The starting design is a nanobody modelled against a SARP family transcriptional regulator from Actinomycetes, possibly just one domain of the protein.

Target sequence: MGWAQPGSAGPRTAVCASGKTGSGEGLRATAQLALFGGFELRLGGEKVGLPVHAQRVLAYLALRKMAGEECGRQVLAERLWENSSPERSSASLRTALWRIRRAGPELLAGDGDRVTLADYVEVDVDRFRRRAEAMLSGTGGTQAHVRTLCTAAELLPGWDEDWLLLCREQVRLLRLHTLEAVARRYCEQGRYPQAIDLILRVVAEEPLRESAQAILIEAHLGEGNAAEARRQFDRFAATLWRELELRPSAELGHRVGLPVCAATTRS

Starting nanobody: QVQLVESGGGLVQAGGSLRLSCAASGFTSTIKLMAWYRQAPGKEREWVAAIFTENGRIKYADSVKGRFTISRDNAKNTVYLQMNSLKPEDTAVYYCYVNSDKQYWGQGTQVTVSA

Predicted starting complex, target first:
């Protein structure tokens, strides 16, 4: 899947009237599906409108394909039309699939009873996942890529589908974990301002996450800002106590100069 | 104020069972999802099991299907995780999770499975 956008629509498929033998493939318009910030389908760079239920089918198939799951027509109809009879749900699915195929005849793949999103369709959430995984493995992580992590919108905001709740949480956790990993790497490299910028986003969203607080505190210490490191520890300790009646680890306290409460008192 | 209180963790031999519970209180918005996540040392937090409260649908991670059962007491806003046939790789901190107006996490309960 190397990436250049394919050009505009080319010659028709091998059904062409020219009579050449062989089964050469026709050119396909590029296909881009956006799920961050709202549903948008583009074919050859142009927006394509779909009715709501066709949008639901296409989004569901994209997310199932990312999870490595194929989908039978019966399951698809049951999941997306739970309050309809089997006859009505099947008819609704048939109409939605027809609308998708009419908009782009090669958007869907599969045989017999199975339906999947075609492999050539670029999905923004899948691109996000691949970039995050590259950053976790230590490849990638340019400022432009890191900014993409920081600005990712919610998955299909306003959609009230139960199957989105777990997907949204998976995306949120991946983003936070990747930000923390990149911030830790910056801190280890002595790039403290960059580490602080990223890890503050994690701390703001999950203030009780000690691993993120530790990175923030270590970055302040690395800049020689011992007073700020201690203030951050105190804020974290107060919040942790207020919410859960827990205390930070003794190791973190030691890092900001708190006494070890152990056998060293005689020295 | 919202509170999630987990209990039931502990030390158990491989092949044994534990039952986790999580009492959810203080919610003013409709609860949409109740779930369990876990985090083993040095690993990412991962989803284990979920109940979608509006339609009662249940899902499990592949690694626990057939061994773990999630259930809910609707009257008490309590979610349970029955863990059977436990393996050492199930050792983790188990977190209660609730989604309503936003995501909420419990403090976690330690489960340790010895060989």
């Amino acid at each position: 899947m190397g990436w250049a956008q394919p050009g505009s629509a080319g010659p028709r498929t091998a059904v062409c009237a020219s009579g050449k033998t062989g089964s050469g493939e026709g050119l396909r318009a590029t296909a881009q599906l956006a799920l961050f910030g709202g549903f948008e389908l583009r074919l050859g760079g142009e927006k394509v409108g779909l009715p709501v239920h066709a949008q639901r089918v296409l989004a569901y198939l994209a997310l199932r394909k990312m999870a490595g799951e194929e989908c039978g027509r019966q399951v698809l109809a049951e999941r997306l039309w739970e309050n309809s009879s089997p006859e009505r749900s099947s008819a609704s699915l048939r109409t939605a699939l027809w609308r998708i195929r009419r908009a782009g005849p090669e958007l869907l793949a599969g045989d017999g009873d199975r339906v999947t999103l075609a492999d050539y369709v670029e999905v923004d959430v899948d691109r996000f996942r691949r970039r995050a995984e590259a950053m976790l493995s230590g490849t990638g992580g340019t400022q432009a890529h890191v900014r993409t992590l920081c600005t990712a919108a919610e998955l299909l905001p306003g959609w009230d589908e139960d199957w989105l709740l777990l997907c949204r949480e998976q995306v949120r956790l991946l983003r936070l974990h990747t930000l923390e990993a990149v911030a830790r790497r910056y801190c280890e490299q002595g790039r403290y301002p960059q580490a602080i910028d990223l890890i503050l986003r994690v701390v703001a969203e999950e203030p009780l996450r000690e691993s993120a607080q530790a990175i923030l505190i270590e970055a302040h210490l690395g800049e020689g800002n011992a007073a700020e490191a201690r203030r951050q520890f105190d804020r974290f300790a107060a919040t942790l106590w207020r919410e859960l009646e827990l205390r930070p680890s003794a190791e973190l306290g030691h890092r900001v100069g708190l006494p070890v409460c152990a056998a060293t008192t005689r020295s | 104020q919202v509170q999630l209180v987990e209990s039931g963790g502990g030390l158990v031999q491989a092949g044994g069972s534990l039952r986790l519970s999580c009492a959810a209180s203080g919610f003013t918005s409709t609860i949409k999802l109740m779930a369990w996540y876990r985090q083993a040392p040095g690993k990412e937090r991962e989803w284990v099991a979920a109940i979608f409260t509006e339609n009662g649908r249940i899902k499990y991670a592949d690694s626990v299907k057939g061994r773990f059962t999630i259930s809910r007491d609707n009257a008490k806003n309590t979610v349970y995780l029955q863990m059977n046939s436990l393996k050492p790789e199930d050792t983790a901190v188990y977190y209660c999770y609730v989604n309503s107006d936003k995501q909420y996490w419990g403090q976690g309960t330690q489960v340790t499975v010895s060989a």

Residues are numbered sequentially along each chain, without an antibody numbering scheme. The nanobody sits against a largely helical surface, using its framework as well as its CDR loops. Binder Leu33, Trp47, Ala50 and Phe52 gather around target Leu165 and Leu166, while binder Tyr37, Tyr97 and Trp105 meet the stretch carrying Glu169 and Leu173. CDR2 also reaches target Arg79, Glu82 and Asp162.

All structures here are computed, and every outcome is a prediction from the modelled interface rather than a measurement. Each round is compared with the baseline, meaning the best design up to that point.

## Round 1: Tyr97Ser

Binder Tyr97, in CDR3, lies against target Glu169 and hydrogen-bonds to it. Tyr97Ser likely makes the nanobody a much looser binder than the baseline, and is dropped.

The variant has no reliable modelled pose, so its contacts can't be read. Serine keeps a hydroxyl, but presumably holds it too close to the backbone to reach the glutamate, and it has no ring to pack with.

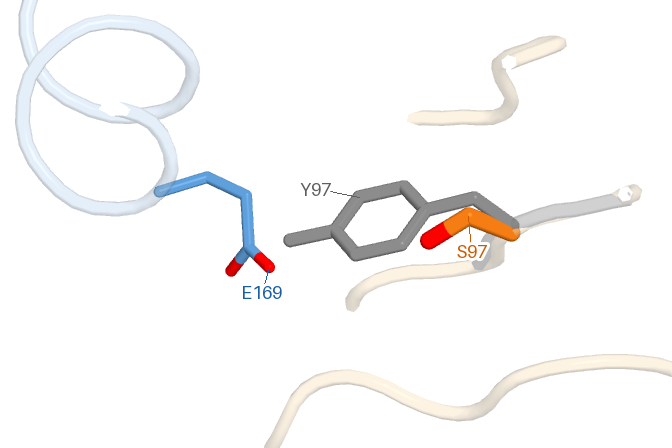
Tyr97Ser overlaid on the baseline pose near Glu169, with the old side chain gray, the new one orange and the target blue. Each close-up shows one of several predicted models, with close polar atoms joined by dashes; the text follows the consensus of the predictions, so the two can differ.

## Round 2: Leu33Met

Binder Leu33, in CDR1, touches target Leu165 and Leu166. Predicted binding under Leu33Met is improved, and this becomes the baseline.

Met33 rests on Leu165. Binder Gln107 picks up target Leu246, while binder Ala50 loses touch with Leu166. These shifts don't clearly explain the gain, though an unbranched, flexible hydrophobic side chain may settle more easily against the leucines.

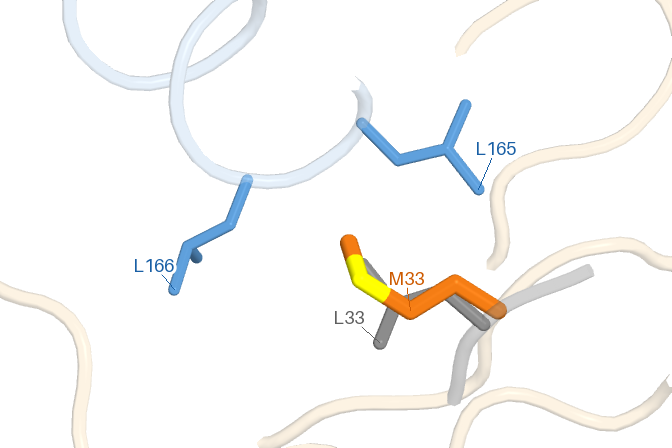
Leu33Met beside target Leu165 and Leu166.

## Round 3: Phe52Trp/Tyr97Phe

Binder Phe52, in CDR2, covers target Asp162, Leu165 and Leu166, and Tyr97 bonds to Glu169. With Phe52Trp/Tyr97Phe, the nanobody is predicted to grip the target far worse, so neither is kept.

No convincing pose emerges. The larger tryptophan could crowd the leucines, and phenylalanine cannot make the hydrogen bond, but this pair alone can't separate the two effects.

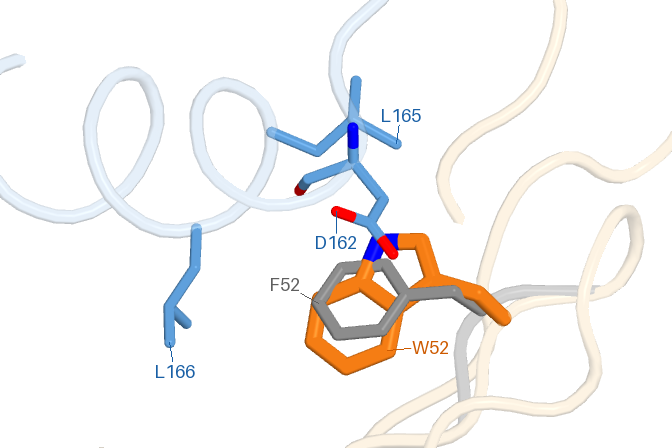
Phe52Trp overlaid on the baseline pose, with target Asp162, Leu165 and Leu166.

## Round 4: Tyr97Phe

This mutation removes only the hydroxyl that binder Tyr97 offers to target Glu169. Think of Tyr97Phe as a large predicted downgrade to binding; the baseline stands.

Again the placement is uncertain. Since the ring is still there, the hydrogen bond looks important in its own right. This mutation could also account for round 3, leaving the effect of Trp52 unknown.

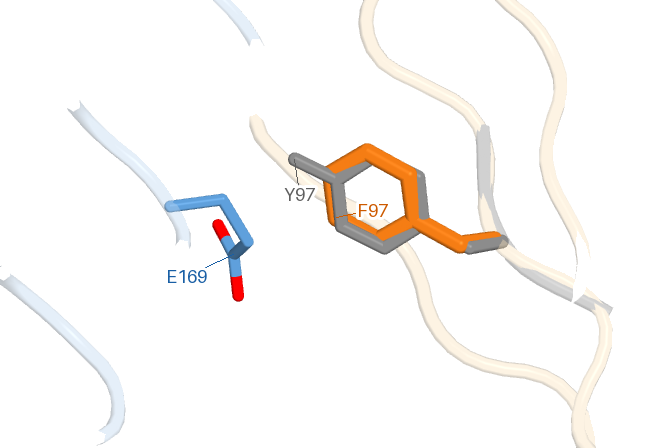
Tyr97Phe overlaid on the baseline pose beside target Glu169.

## Round 5: Glu54Arg/Arg57Phe

Both CDR2 residues sit near a like charge: binder Glu54 by target Asp160, and binder Arg57 by target Arg79. Glu54Arg/Arg57Phe gives a tighter predicted binder than the baseline, and both mutations are carried forward with Met33.

Arg54 forms a salt bridge with Asp160, hydrogen-bonds to its backbone and lies against Asp162. Phe57 packs against Arg79, although binder Asn55 gives up its hydrogen bond to Asp162. The pair plausibly wins by replacing two repulsions with favorable contacts, but the credit can't be divided from this round.

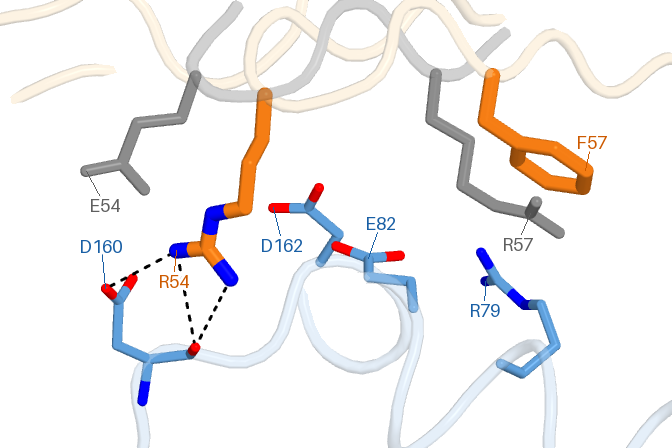
Glu54Arg/Arg57Phe among target Arg79, Glu82, Asp160 and Asp162.

## Round 6: Phe52Tyr

Here a hydroxyl is added to binder Phe52, which contacts target Asp162, Leu165 and Leu166. Phe52Tyr likely loosens binding a great deal, and Phe52 stays.

Tyr52 still touches Asp162 and Leu165 but no longer Leu166. A salt bridge that the baseline makes between binder Arg45 and target Glu206 also disappears. The polar tip may fit poorly beside the leucines and nudge the whole nanobody.

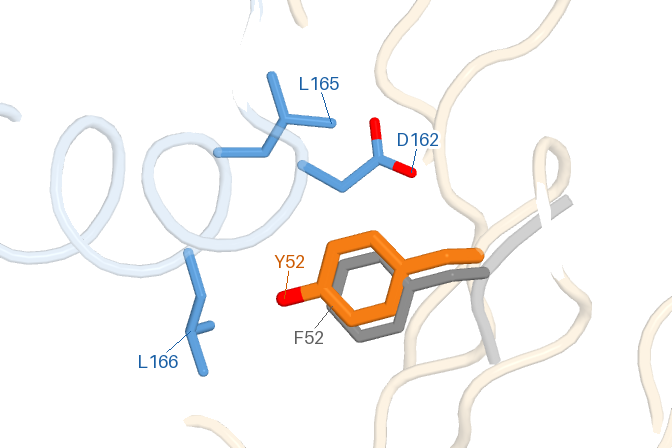
Phe52Tyr against target Asp162, Leu165 and Leu166.

## Round 7: Phe57Tyr/Tyr97Phe

Binder Phe57 leans on target Arg79, and Tyr97 bonds to Glu169. Predicted binding under Phe57Tyr/Tyr97Phe is severely impaired, and the pair is discarded.

Both rings keep their packing partners, but the hydrogen bond to Glu169 is gone. Binder Arg45, Gln103 and Gln107 also lose target Glu206, Arg172 and Leu244, respectively. Tyr97Phe was already damaging alone, so this says little about Tyr57.

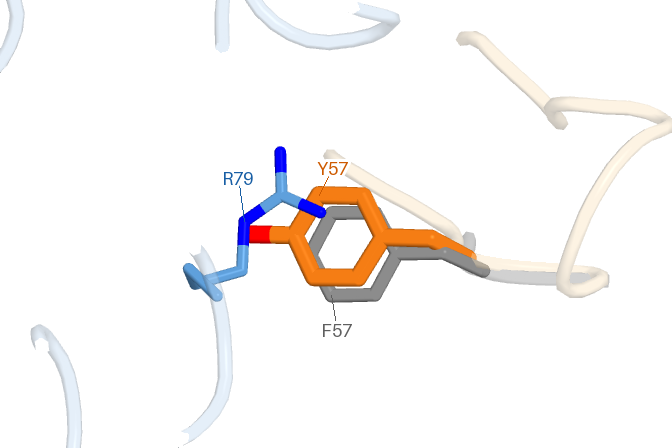
Phe57Tyr next to target Arg79.

## Round 8: Arg54Asn/Phe57Leu

Binder Arg54 engages target Asp160 and Asp162, while Phe57 covers Arg79. With Arg54Asn/Phe57Leu, the modelled grip is far worse, and the baseline is unchanged.

Each new side chain only grazes Asp162, and binder Lys59 now sits near the like-charged Arg79. Losing the salt bridge and the aromatic contact together probably explains the drop, in unknown proportions.

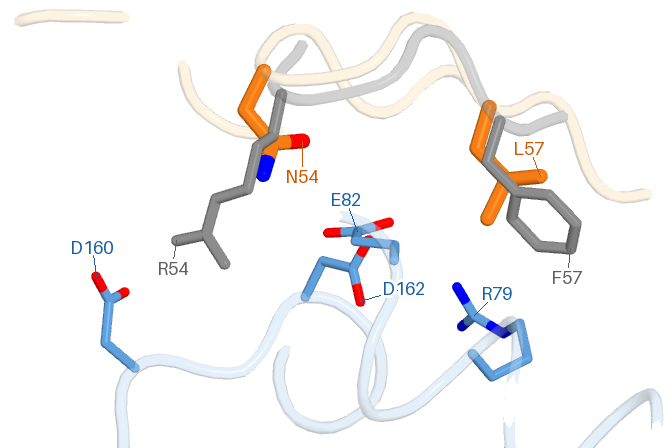
Arg54Asn/Phe57Leu with target Arg79, Glu82, Asp160 and Asp162.

## Round 9: Met33Leu/Arg54Glu

In the current baseline, binder Met33 touches both target Leu165 and Leu166, and Arg54 pairs with Asp160. Met33Leu/Arg54Glu restores the starting residue at both positions. It amounts to a major downgrade in predicted binding and is not kept.

The model finds no dependable pose, and renewed repulsion from Asp160 is a likely contributor. This variant differs from the starting design only by Phe57, which suggests that Phe57 is not enough by itself.

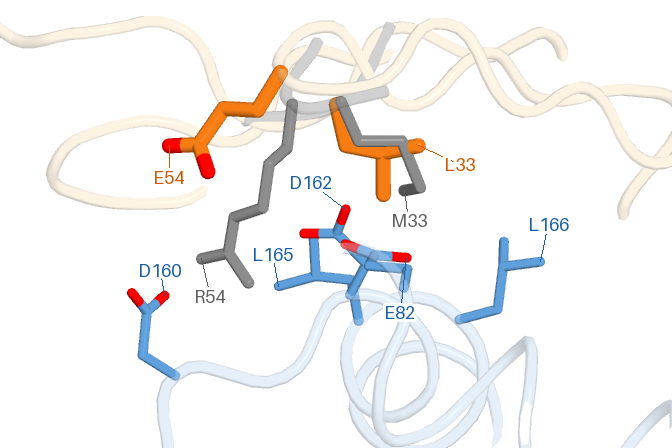
Met33Leu/Arg54Glu overlaid on the baseline pose, with target Glu82, Asp160, Asp162, Leu165 and Leu166.

## Round 10: Tyr97Arg

The mutation puts a positive charge in place of binder Tyr97, the partner of target Glu169. The resulting nanobody is predicted to bind much more loosely than the baseline, so Tyr97 remains.

A salt bridge is conceivable on paper, but no trustworthy pose supports one. The site seems to need tyrosine's rigid shape and well-placed hydroxyl more than an opposite charge.

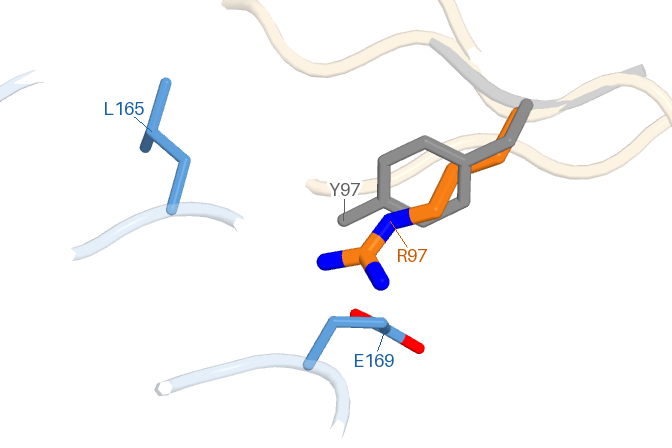
Tyr97Arg overlaid on the baseline pose near target Leu165 and Glu169.

## Round 11: Asn55Thr/Tyr97Asp

Binder Asn55 hydrogen-bonds to target Glu82, as Tyr97 does to Glu169. Asn55Thr/Tyr97Asp likely makes a far looser binder, and both are dropped.

The complex can't be placed with confidence. Asp97 would remove the ring and bring a negative charge toward Glu169, which could be enough to explain the result. Thr55 can't be judged separately.

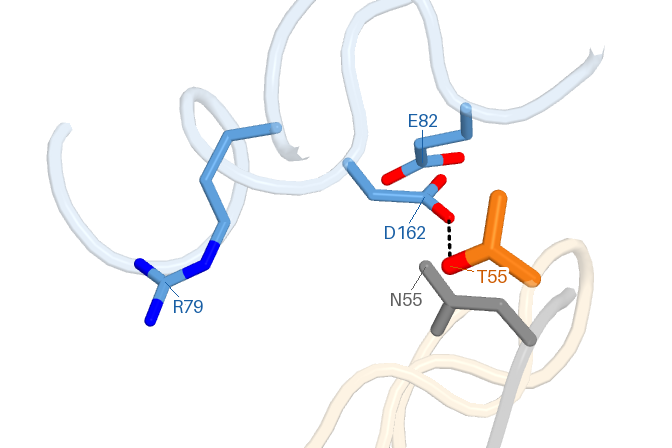
Asn55Thr with target Arg79, Glu82 and Asp162.

## Round 12: Lys59Asn/Tyr97Thr

Binder Lys59 forms a salt bridge with target Glu69, and Tyr97 holds Glu169. Under Lys59Asn/Tyr97Thr, computed binding is badly impaired, and the baseline holds.

Asn59 only brushes target Met1, Arg79 and Leu166, and Thr97 makes no consistent contact. The neighbors rearrange: binder Gln103 moves from Arg172 to Glu169, Trp105 hydrogen-bonds to Glu169, Tyr37 loses it, and Asn55 packs against Glu82. Those new contacts apparently can't make up for the lost tyrosine and salt bridge.

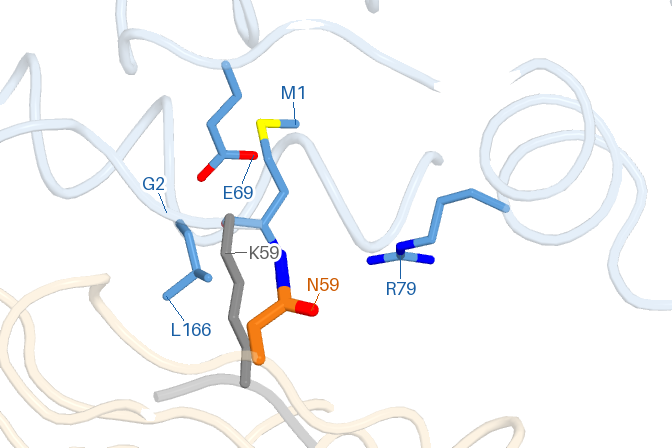
Lys59Asn with target Met1, Gly2, Glu69, Arg79 and Leu166.

## Round 13: Met33Leu/Arg54Gly

Binder Met33 spans target Leu165 and Leu166, and Arg54 reaches Asp160 and Asp162. With Met33Leu/Arg54Gly, the nanobody is expected to hold the target far less well, and the pair is set aside.

Leu33 touches only Leu165, and Gly54 has no lasting contact. Glycine carries no charge, so avoiding repulsion at position 54 seems insufficient, at least alongside Leu33.

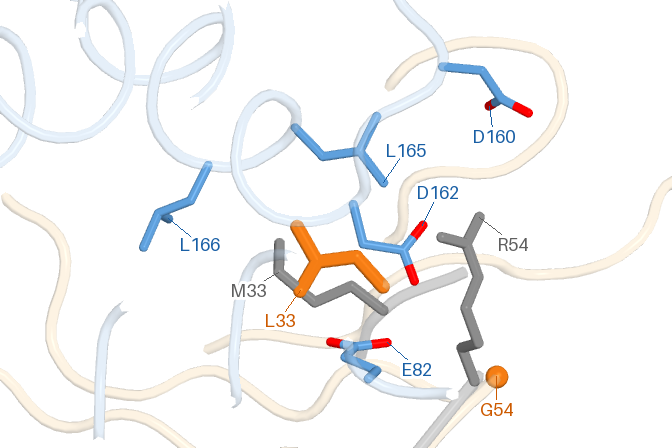
Met33Leu/Arg54Gly with target Glu82, Asp160, Asp162, Leu165 and Leu166.

## Round 14: Tyr97Asn

An amide replaces the ring and hydroxyl that binder Tyr97 presents to target Glu169. Think of Tyr97Asn as a steep predicted downgrade, which leaves the baseline in place.

No well-defined pose results. Asparagine can donate a hydrogen bond but, like serine, probably lacks the reach and packing surface needed here.

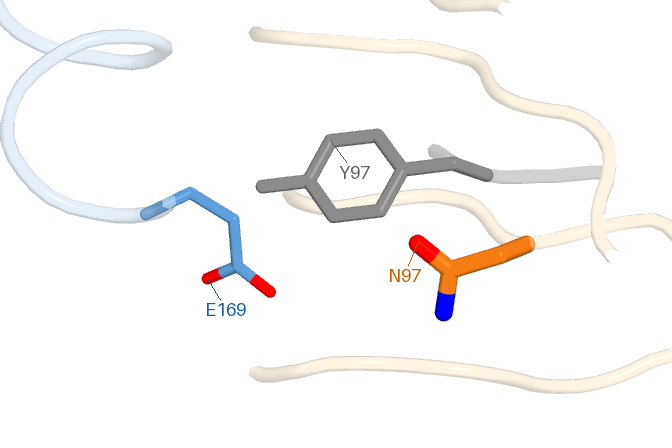
Tyr97Asn near target Glu169.

## Round 15: Arg54Glu

This time the only change is at binder Arg54, which bonds to target Asp160 and rests on Asp162. Arg54Glu yields a much looser predicted binder than the baseline and is rejected.

The pose is unreliable, but the comparison isolates position 54. Reversing the charge removes the salt bridge and presumably brings repulsion from the aspartates. Glu54 did allow a pose in the early designs, perhaps because Arg57 supplied a positive charge nearby; it forms a salt bridge with Asp162 in the starting design. With Phe57 present, Arg54 appears to be crucial.

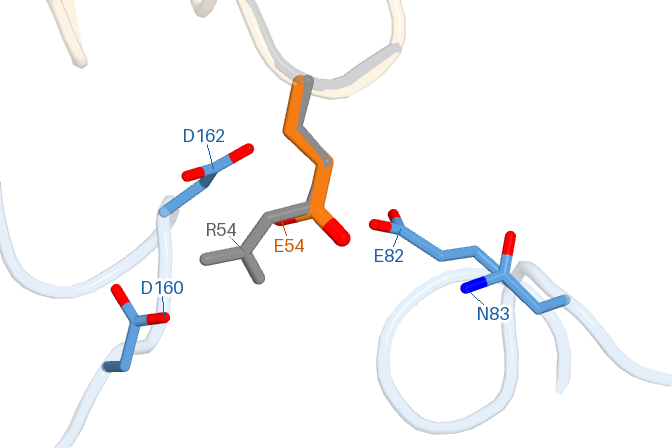
Arg54Glu overlaid on the baseline pose, with target Glu82, Asn83, Asp160 and Asp162.

## Round 16: Lys32Gly

Binder Lys32, in CDR1, lies against target Leu165. Lys32Gly likely weakens binding sharply, so the lysine stays.

The variant has no credible pose. Lysine's long hydrocarbon stem may help cover Leu165, and glycine could also make the loop floppier; the two explanations can't be separated here.

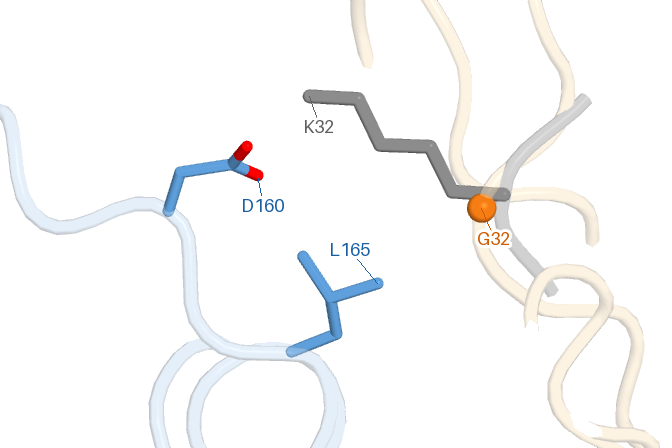
Lys32Gly near target Asp160 and Leu165.

## What the predictions favor

The best design is the one from round 5, carrying Leu33Met/Glu54Arg/Arg57Phe. It is predicted to bind far better than the starting nanobody, with a confidently modelled interface.

Final nanobody: QVQLVESGGGLVQAGGSLRLSCAASGFTSTIKMMAWYRQAPGKEREWVAAIFTRNGFIKYADSVKGRFTISRDNAKNTVYLQMNSLKPEDTAVYYCYVNSDKQYWGQGTQVTVSA

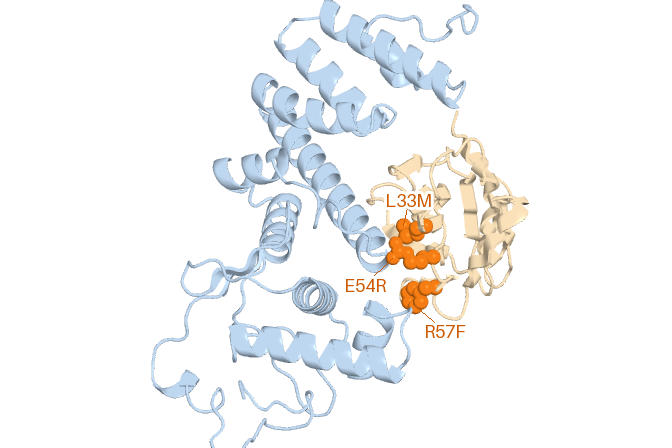
The whole final complex, with the target pale blue, the binder pale orange and the side chains that differ from the start as orange spheres.

At the center, the predictions favor hydrophobic cover for target Leu165 and Leu166, from Met33 and Phe52 with Lys32, Trp47 and Ala50 around them. Target Glu169 is best served by Tyr97, which supplies both a ring and a hydroxyl; every variant replacing it fares far worse. Binder Tyr37 and Trp105 extend this aromatic surface to Leu173, though neither was mutated.

Around the rim, the models favor a long, positive side chain at position 54 facing target Asp160 and Asp162, combined with an aromatic ring at position 57 against Arg79. The best design also pairs binder Lys59 with Glu69, Asn55 with Glu82, Arg45 with Glu206 and Glu44 with His177, but none of these was tested alone.

The changes to avoid, by these predictions, are replacing Tyr97 even with phenylalanine, adding a hydroxyl to Phe52, stripping the side chain from Lys32, and making position 54 acidic, especially once Arg57 is gone.